The target is a DUF2188 domain-containing protein, a small domain from a family whose function is not established; the chain used here may be only one domain of the full protein. The binder is a nanobody, and both chains are numbered sequentially from their first residue.

Target sequence: MTEIHYGVVRVAGRWRLIGQGLNLDSYDSRKAATRAALRLTSFASGLGVPVDLHVQDENGGLRRKRISLGGRA

Starting nanobody: EVQLVESGGGLVQTGDSLRLSCAASGSISSSSVMAWFRQAPGKQRELVARVMGGNDIYYADFAKVRFTISRDTAKQTVYLQMSSLRPEDTAVYYCAVLDGIDPYWGQGTQVTVSS

Here is the predicted structure of the unmutated complex.
Amino acid sequence: MTEIHYGVVRVAGRWRLIGQGLNLDSYDSRKAATRAALRLTSFASGLGVPVDLHVQDENGGLRRKRISLGGRA
Amino acid sequence: EVQLVESGGGLVQTGDSLRLSCAASGSISSSSVMAWFRQAPGKQRELVARVMGGNDIYYADFAKVRFTISRDTAKQTVYLQMSSLRPEDTAVYYCAVLDGIDPYWGQGTQVTVSS
């Protein structure tokens, strides 16, 4: 495994932060889910792990963000 | 709930070795990231080393020669073998784990290296 993948997606009327495992977090808005995802990607980058984050837009399309190493833990 | 328990810190002399251990209480994935950070007085916390999964290892530049990280996945334990210790290695050493979307920190263990 060369990098960690996270997603912010809308499922059943809720915005979800998802990763590799079975656990997820749910939010009332895309803004809230994205804020949590950015905190998580900062933590992961602080561990020296490349992170890839996808965020679903208002039209359902996925927008990729690639987070460089050097973030905050 | 996962808790991290560090051990192995203490007071040693320049040139000594120490082995730190961190065990997770509660189930974490074998694909999780386990890491060591350190924080010296008045300085920012800095990554020492991390292992992702069983064998994907990264070291900070200052740690590459003198420190070795290893993981026993069955025991959910990460180790930091520190050799040729110097006074500048004096810090609180923290264990950290990222298990999927779930981050965890240990309480820290003090390492003090006297001249």

The site on the target is mostly apolar. One helix supplies L40, F43, A44 and L47, and the loop after it adds G48 and V49. Next to the helix lie strand residues I4 and Y6, the N-terminal residue T2, the turn N23-L24 running into D25, and A73 near the C-terminus. In the starting design, CDR3 covers the helix and the turn: binder L98 sits against F43, A44 and L47, I101 reaches Y6, N23, L24, D25 and L40, and the backbone of G100 hydrogen-bonds to Y6. CDR2 covers the T2 and V49 side, and framework residues F37, L47 and W105 fill in around target L47, F43 and A73. The structures and the binding outcomes on this page are all computed from models; nothing here has been measured.

The first design carries Y58L + P103Y. Y58, in CDR2, has no steady contact with the target, while P103, late in CDR3, rests on F43. Y58L + P103Y, compared with the starting design, is predicted to enhance affinity for the target, and both mutations are carried forward. L58 now lies against G48, and Y103 covers L40 as well as F43. A few contacts elsewhere disappear, including R50 with V49 and M52 with I4, and D102 comes close to D25, which has the same charge. The likely gain is the broader aromatic surface of tyrosine on an apolar patch, though the two mutations are not separated.

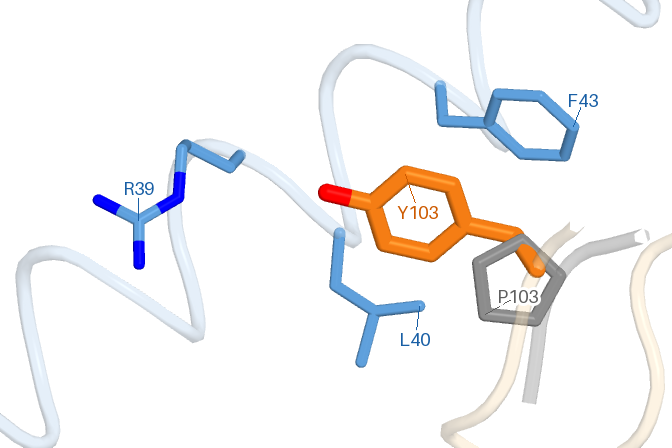
P103Y in close-up, with the old side chain in gray, the new one in orange and target residues R39, L40 and F43 in blue. Only one of the repeated predictions is pictured each time, with dashes for its possible hydrogen bonds; a bond that most other predictions lack is treated as absent in the text.

The next design changes three neighbors in CDR3: L98W + D99Y + G100L. L98 is held between F43, A44 and L47, D99 only grazes N23, and G100 makes its backbone hydrogen bond to Y6. Honestly, the triple mutant looks like a large step backward in the predictions, so the best design so far is unchanged. The model finds no placement it can trust, so there are no new contacts to read. All three new side chains are bulkier than the ones they replace, and crowding in a close-fitting part of the loop is a reasonable guess.

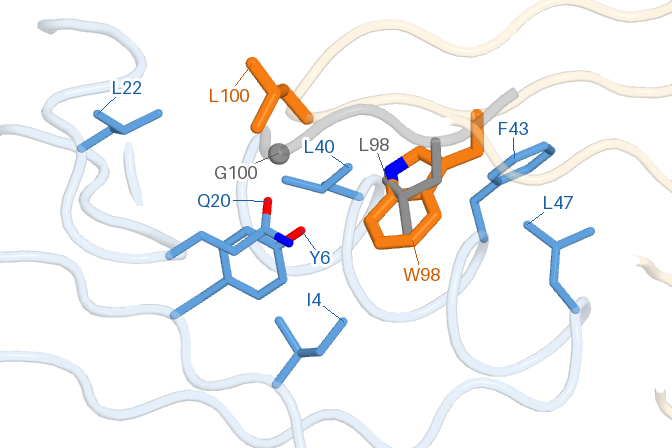
L98W and G100L in close-up, with target residues I4, Y6, Q20, L22, L40, F43 and L47.

N55G + Y103P comes next. N55, in CDR2, has no steady contact, and Y103 covers L40 and F43. The binding call for N55G + Y103P against the target is a predicted loss, and neither mutation is kept. G55 still touches nothing steadily. P103 stays on L40 and F43, R50 regains V49, and A96 lets go of F43. The residues touched at position 103 are the same, so the list of contacts explains little; proline does offer less surface than tyrosine, which may matter here.

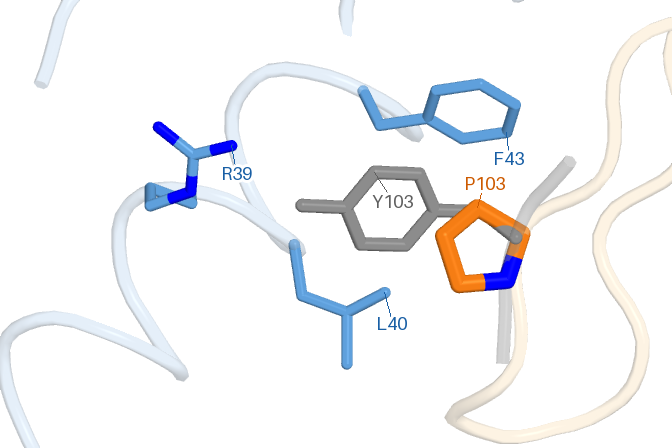
Y103P in close-up, with target residues R39, L40 and F43.

I101V + Y104I stays in CDR3. I101 is the residue that reaches into the turn, touching Y6, N23, L24, D25 and L40, while Y104 has only a light contact with F43. The predicted affinity conferred by I101V + Y104I trails that of the best design so far, which stands. V101 keeps most of its neighbors, gives up D25, adds L17 and I18, and gains a backbone hydrogen bond to N23; I104 touches nothing steadily. On paper V101 has lost little, so the contacts do not account for the result.

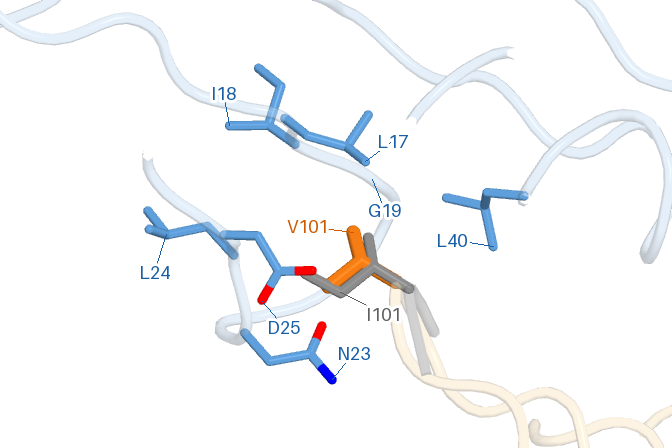
I101V in close-up, with target residues L17, I18, G19, N23, L24, D25 and L40.

R50M + G100W pairs a CDR2 mutation with a CDR3 one. The side chain of R50 hydrogen-bonds to the backbone of L47 and G48, and G100 bonds to Y6 through its own backbone. Checked R50M + G100W in silico; it looks like a severe binder downgrade, and it is dropped. No reliable pose comes out. Methionine is a poor replacement for a side chain that hydrogen-bonds, and tryptophan is far larger than glycine, so either mutation could be responsible.

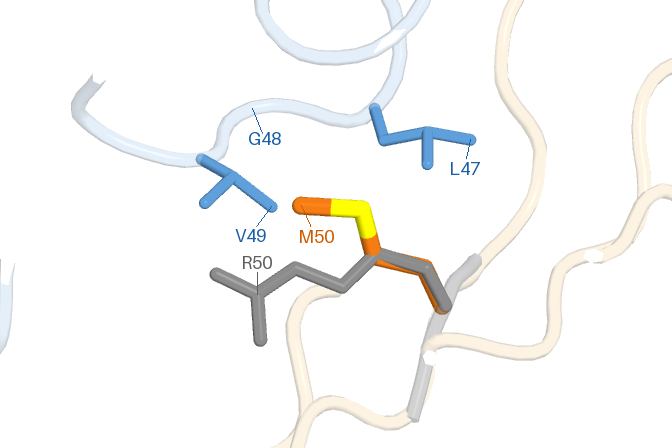
R50M laid onto the earlier design's pose, with target residues L47, G48 and V49.

M52Q + D102R touches both CDR loops again. M52, in CDR2, lies against V49, and D102, in CDR3, sits near the like-charged D25. If the best design so far is edited by M52Q + D102R, it is predicted to bind the target more strongly, and both mutations are carried forward. The Q52 side chain now hydrogen-bonds to the backbone of T2, and R102 forms a salt bridge with D25. Turning a repulsion into an attraction is the simplest reading, with the new hydrogen bond perhaps helping.

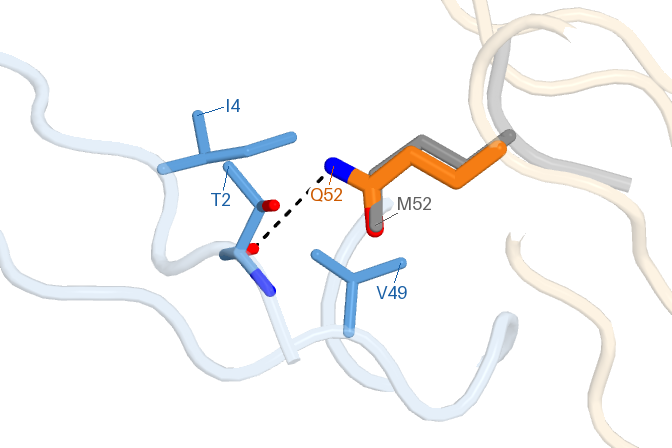
M52Q in close-up, with target residues T2, I4 and V49.

R50T + D56N + I57T is all CDR2. R50 holds the backbone of L47 and G48, D56 brushes M1 and T2, and I57 has no steady contact. R50T + D56N + I57T, compared with the best design so far, is predicted to enhance affinity for the target, and all three mutations are kept. T50 keeps a side-chain hydrogen bond to the backbone of L47 and also rests on L47 and M1. N56 settles on M1, T57 touches it lightly, and Q52 now lies against M1 and T2. Smaller, uncharged side chains may let CDR2 close around the N-terminus, but the three mutations are not tested apart.

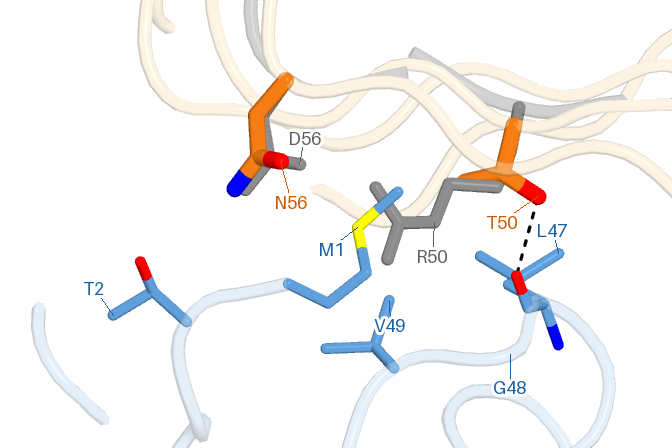
R50T and D56N in close-up, with target residues M1, T2, L47, G48 and V49.

V97I + R102S + Y103R returns to CDR3. V97 makes slight contact with F43, R102 holds the salt bridge with D25, and Y103 covers L40 and F43. Honestly, this mutant looks like a step backward in the predictions, and the best design so far stays. I97 behaves as V97 did. S102 only brushes N23, so the salt bridge is gone, and R103 still lies over L40 and F43 but close to R39, which has the same charge. One attraction lost and one repulsion gained would fit the result.

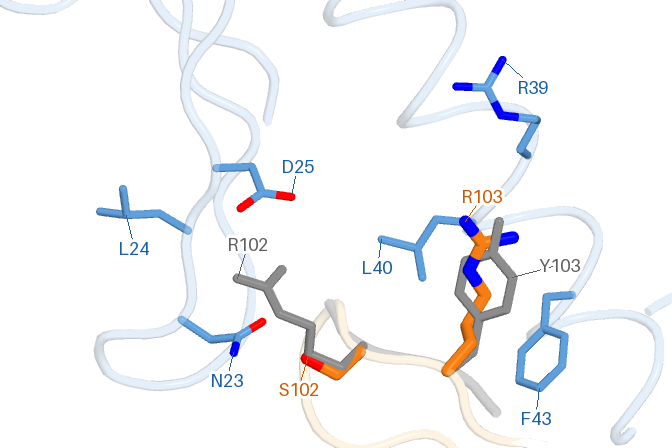
R102S and Y103R in close-up, with target residues N23, L24, D25, R39, L40 and F43.

V97R + L98D places two charges side by side in CDR3. V97 has its slight contact with F43, and L98 is buried against F43, A44 and L47. The binding call for V97R + L98D against the target is a large predicted loss, and neither mutation is kept. The model has no dependable pose to show. A charged aspartate is a poor match for the apolar surroundings that hold L98, which is probably enough to hurt, whatever R97 does.

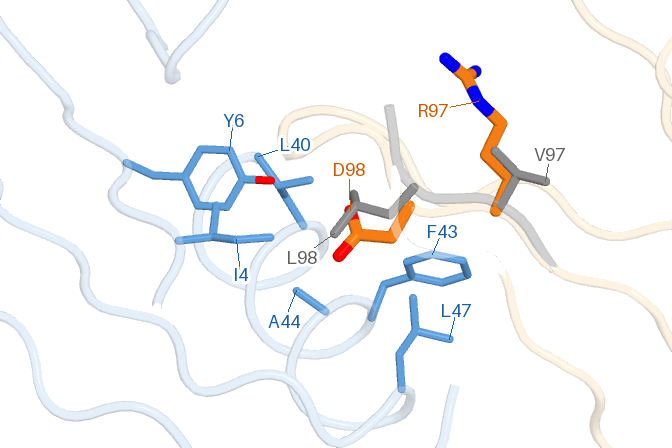
V97R and L98D laid onto the earlier design's pose, with target residues I4, Y6, L40, F43, A44 and L47.

Q52N + L58N works on CDR2. Q52 lies against M1 and T2 and hydrogen-bonds to the backbone of T2; L58 lies against M1 and G48. The predicted affinity conferred by Q52N + L58N trails that of the best design so far by a wide margin, so Q52 and L58 stay. Neither asparagine makes a steady contact. V33 also loses V49, and T50 loses both M1 and its hydrogen bond to L47. Asparagine is shorter than glutamine and more polar than leucine, so each change plausibly loosens the grip on the N-terminus.

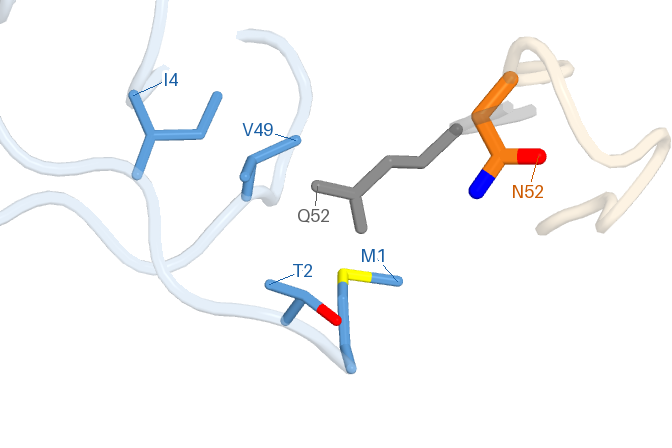
Q52N in close-up, with target residues M1, T2, I4 and V49.

T50M + L98M puts methionine at two contact positions. T50 rests on M1 and L47 and hydrogen-bonds to the backbone of L47, while L98 holds F43, A44 and L47. Checked T50M + L98M in silico; it looks like a severe binder downgrade, and it is dropped. There is again no trustworthy pose. Methionine at 50 cannot readily replace the threonine's hydrogen bond; how much L98M adds to the loss is unknown.

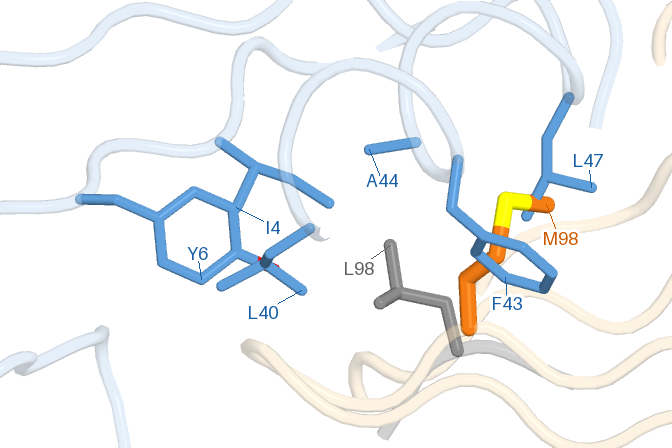
L98M laid onto the earlier design's pose, with target residues I4, Y6, L40, F43, A44 and L47.

L98F + I101L keeps both positions apolar. L98 has the contacts just described, and I101 now touches Y6, I18, N23, L24, D25 and L40. If the best design so far is edited by L98F + I101L, it is predicted to bind the target much less strongly, and the pair is not carried forward. The model cannot place the mutant with confidence. Since polarity hardly changes, the shape of the side chains is the likelier problem, though which of the two matters more is not shown.

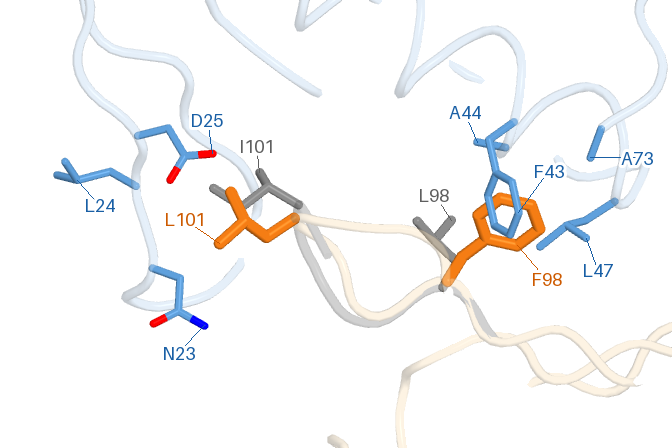
L98F and I101L laid onto the earlier design's pose, with target residues N23, L24, D25, F43, A44, L47 and A73.

A35F + N56V joins CDR1 to CDR2. A35 just reaches target L47, and N56 lies on M1. A35F + N56V, compared with the best design so far, is predicted to reduce affinity for the target sharply, and A35 and N56 remain. No pose is reliable enough to give new contacts. Phenylalanine is much larger than alanine, so a clash near L47 is a fair suspicion, but N56V is not tested alone.

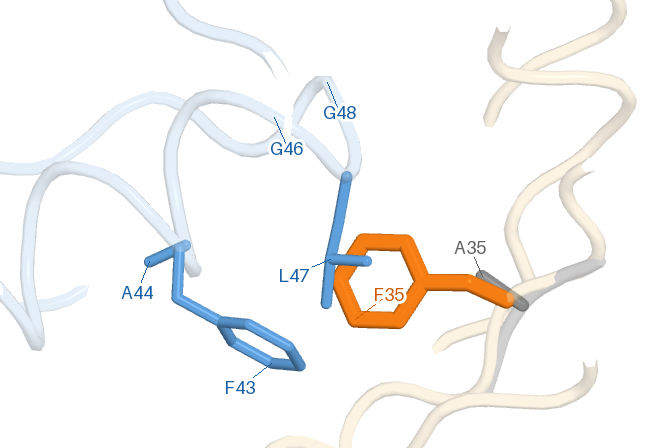
A35F laid onto the earlier design's pose, with target residues F43, A44, G46, L47 and G48.

N56W + L98Y + I101S changes one CDR2 residue and the two main apolar residues of CDR3. N56 lies on M1, L98 on F43, A44 and L47, and I101 on the turn and its neighbors. Honestly, this mutant looks like a large step backward in the predictions, and none of it is kept. The nanobody is modeled in a different pose: W56 lies on G19 and Q20, Y98 sits among H5, D52, H54 and R64 with a hydrogen bond to D52, and S101 has no steady contact. Small, polar serine cannot replace isoleucine's apolar contacts, which may be part of why the original site is abandoned.

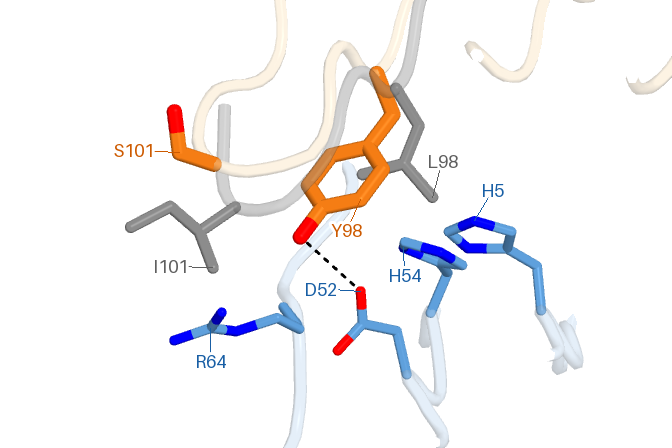
L98Y and I101S, with the old binder laid onto the new pose and target residues H5, D52, H54 and R64.

Q52L + V97L swaps in two leucines. Q52 has its contacts with M1 and T2, including the hydrogen bond to the T2 backbone, and V97 has its slight contact with F43. The binding call for Q52L + V97L against the target is a predicted loss, and Q52 and V97 stay. L52 turns to V49, and L97 does no more than V97 did. V33 loses V49, and T50 loses its packing against M1 and L47. Leucine cannot make the glutamine's hydrogen bond, which probably explains some of the loss.

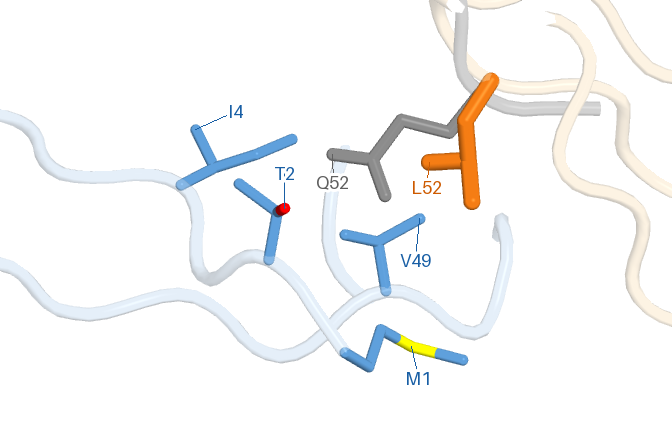
Q52L in close-up, with target residues M1, T2, I4 and V49.

L98Y + I101M + Y103E changes three contact residues of CDR3. L98 sits against F43, A44 and L47, I101 against the turn and its neighbors, and Y103 against L40 and F43. The predicted affinity conferred by L98Y + I101M + Y103E trails that of the best design so far by a wide margin, and the mutant is dropped. No dependable pose emerges. A charged glutamate suits the apolar L40 and F43 poorly, but with three mutations together the blame cannot be divided.

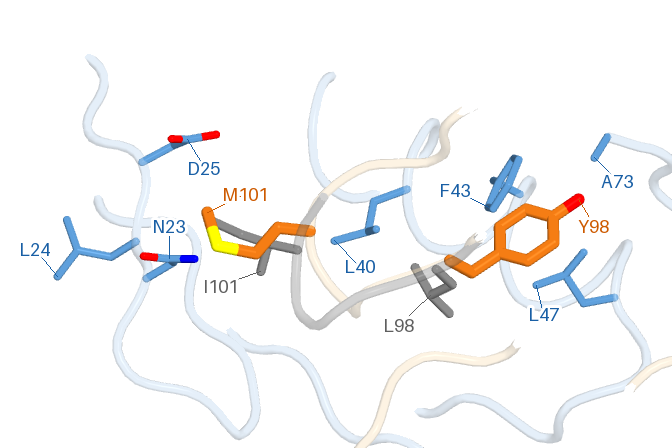
L98Y and I101M laid onto the earlier design's pose, with target residues N23, L24, D25, L40, F43, L47 and A73.

The overall best is therefore the design that combines Y58L, P103Y, M52Q, D102R, R50T, D56N and I57T. It is predicted to bind far better than the starting nanobody, with a confidently modeled interface.

Final nanobody: EVQLVESGGGLVQTGDSLRLSCAASGSISSSSVMAWFRQAPGKQRELVATVQGGNNTLYADFAKVRFTISRDTAKQTVYLQMSSLRPEDTAVYYCAVLDGIRYYWGQGTQVTVSS

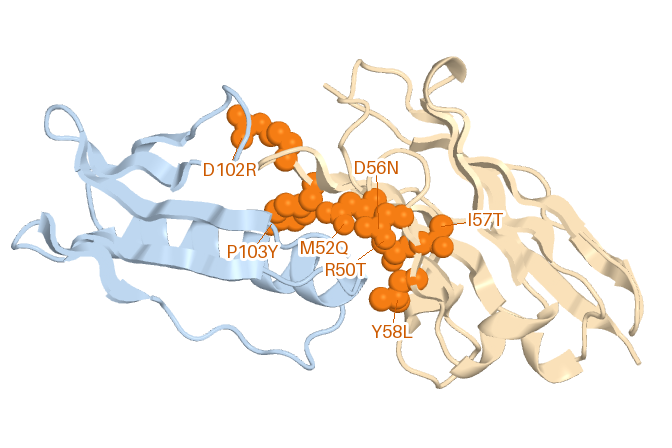
The whole final complex, with the target in pale blue, the binder in pale orange and the side chains that differ from the start as orange spheres.

Taken together, the predictions favor a binder that keeps an apolar CDR3 core on the target's helix. Leucine at 98 is the choice to hold, against F43, A44 and L47: tryptophan, aspartate, methionine, phenylalanine and tyrosine all appear only in designs that do far worse, though always with other mutations. Isoleucine at 101 looks similar, since valine, leucine, serine and methionine all come with losses, again never alone. Position 103 favors tyrosine over L40 and F43; proline, arginine and glutamate all accompany weaker predictions. Position 102 favors a positive charge facing D25, and a second positive charge near R39 is best avoided. G100 is best left as glycine, with its backbone bonded to Y6.

In CDR2, the predictions favor small or medium side chains that fit around M1 and T2 and can hydrogen-bond to the backbone: threonine at 50, glutamine at 52 and asparagine at 56, with leucine at 58 for apolar contact. Methionine at 50, and asparagine or leucine at 52, go with losses, as does asparagine at 58. Bulk at 35 or 56 is a risk, though those mutations were never isolated. The broad lesson is to match apolar side chains to the helix, a positive charge to D25 and modest polar side chains to the N-terminus, and to be wary of changing several contact residues at once.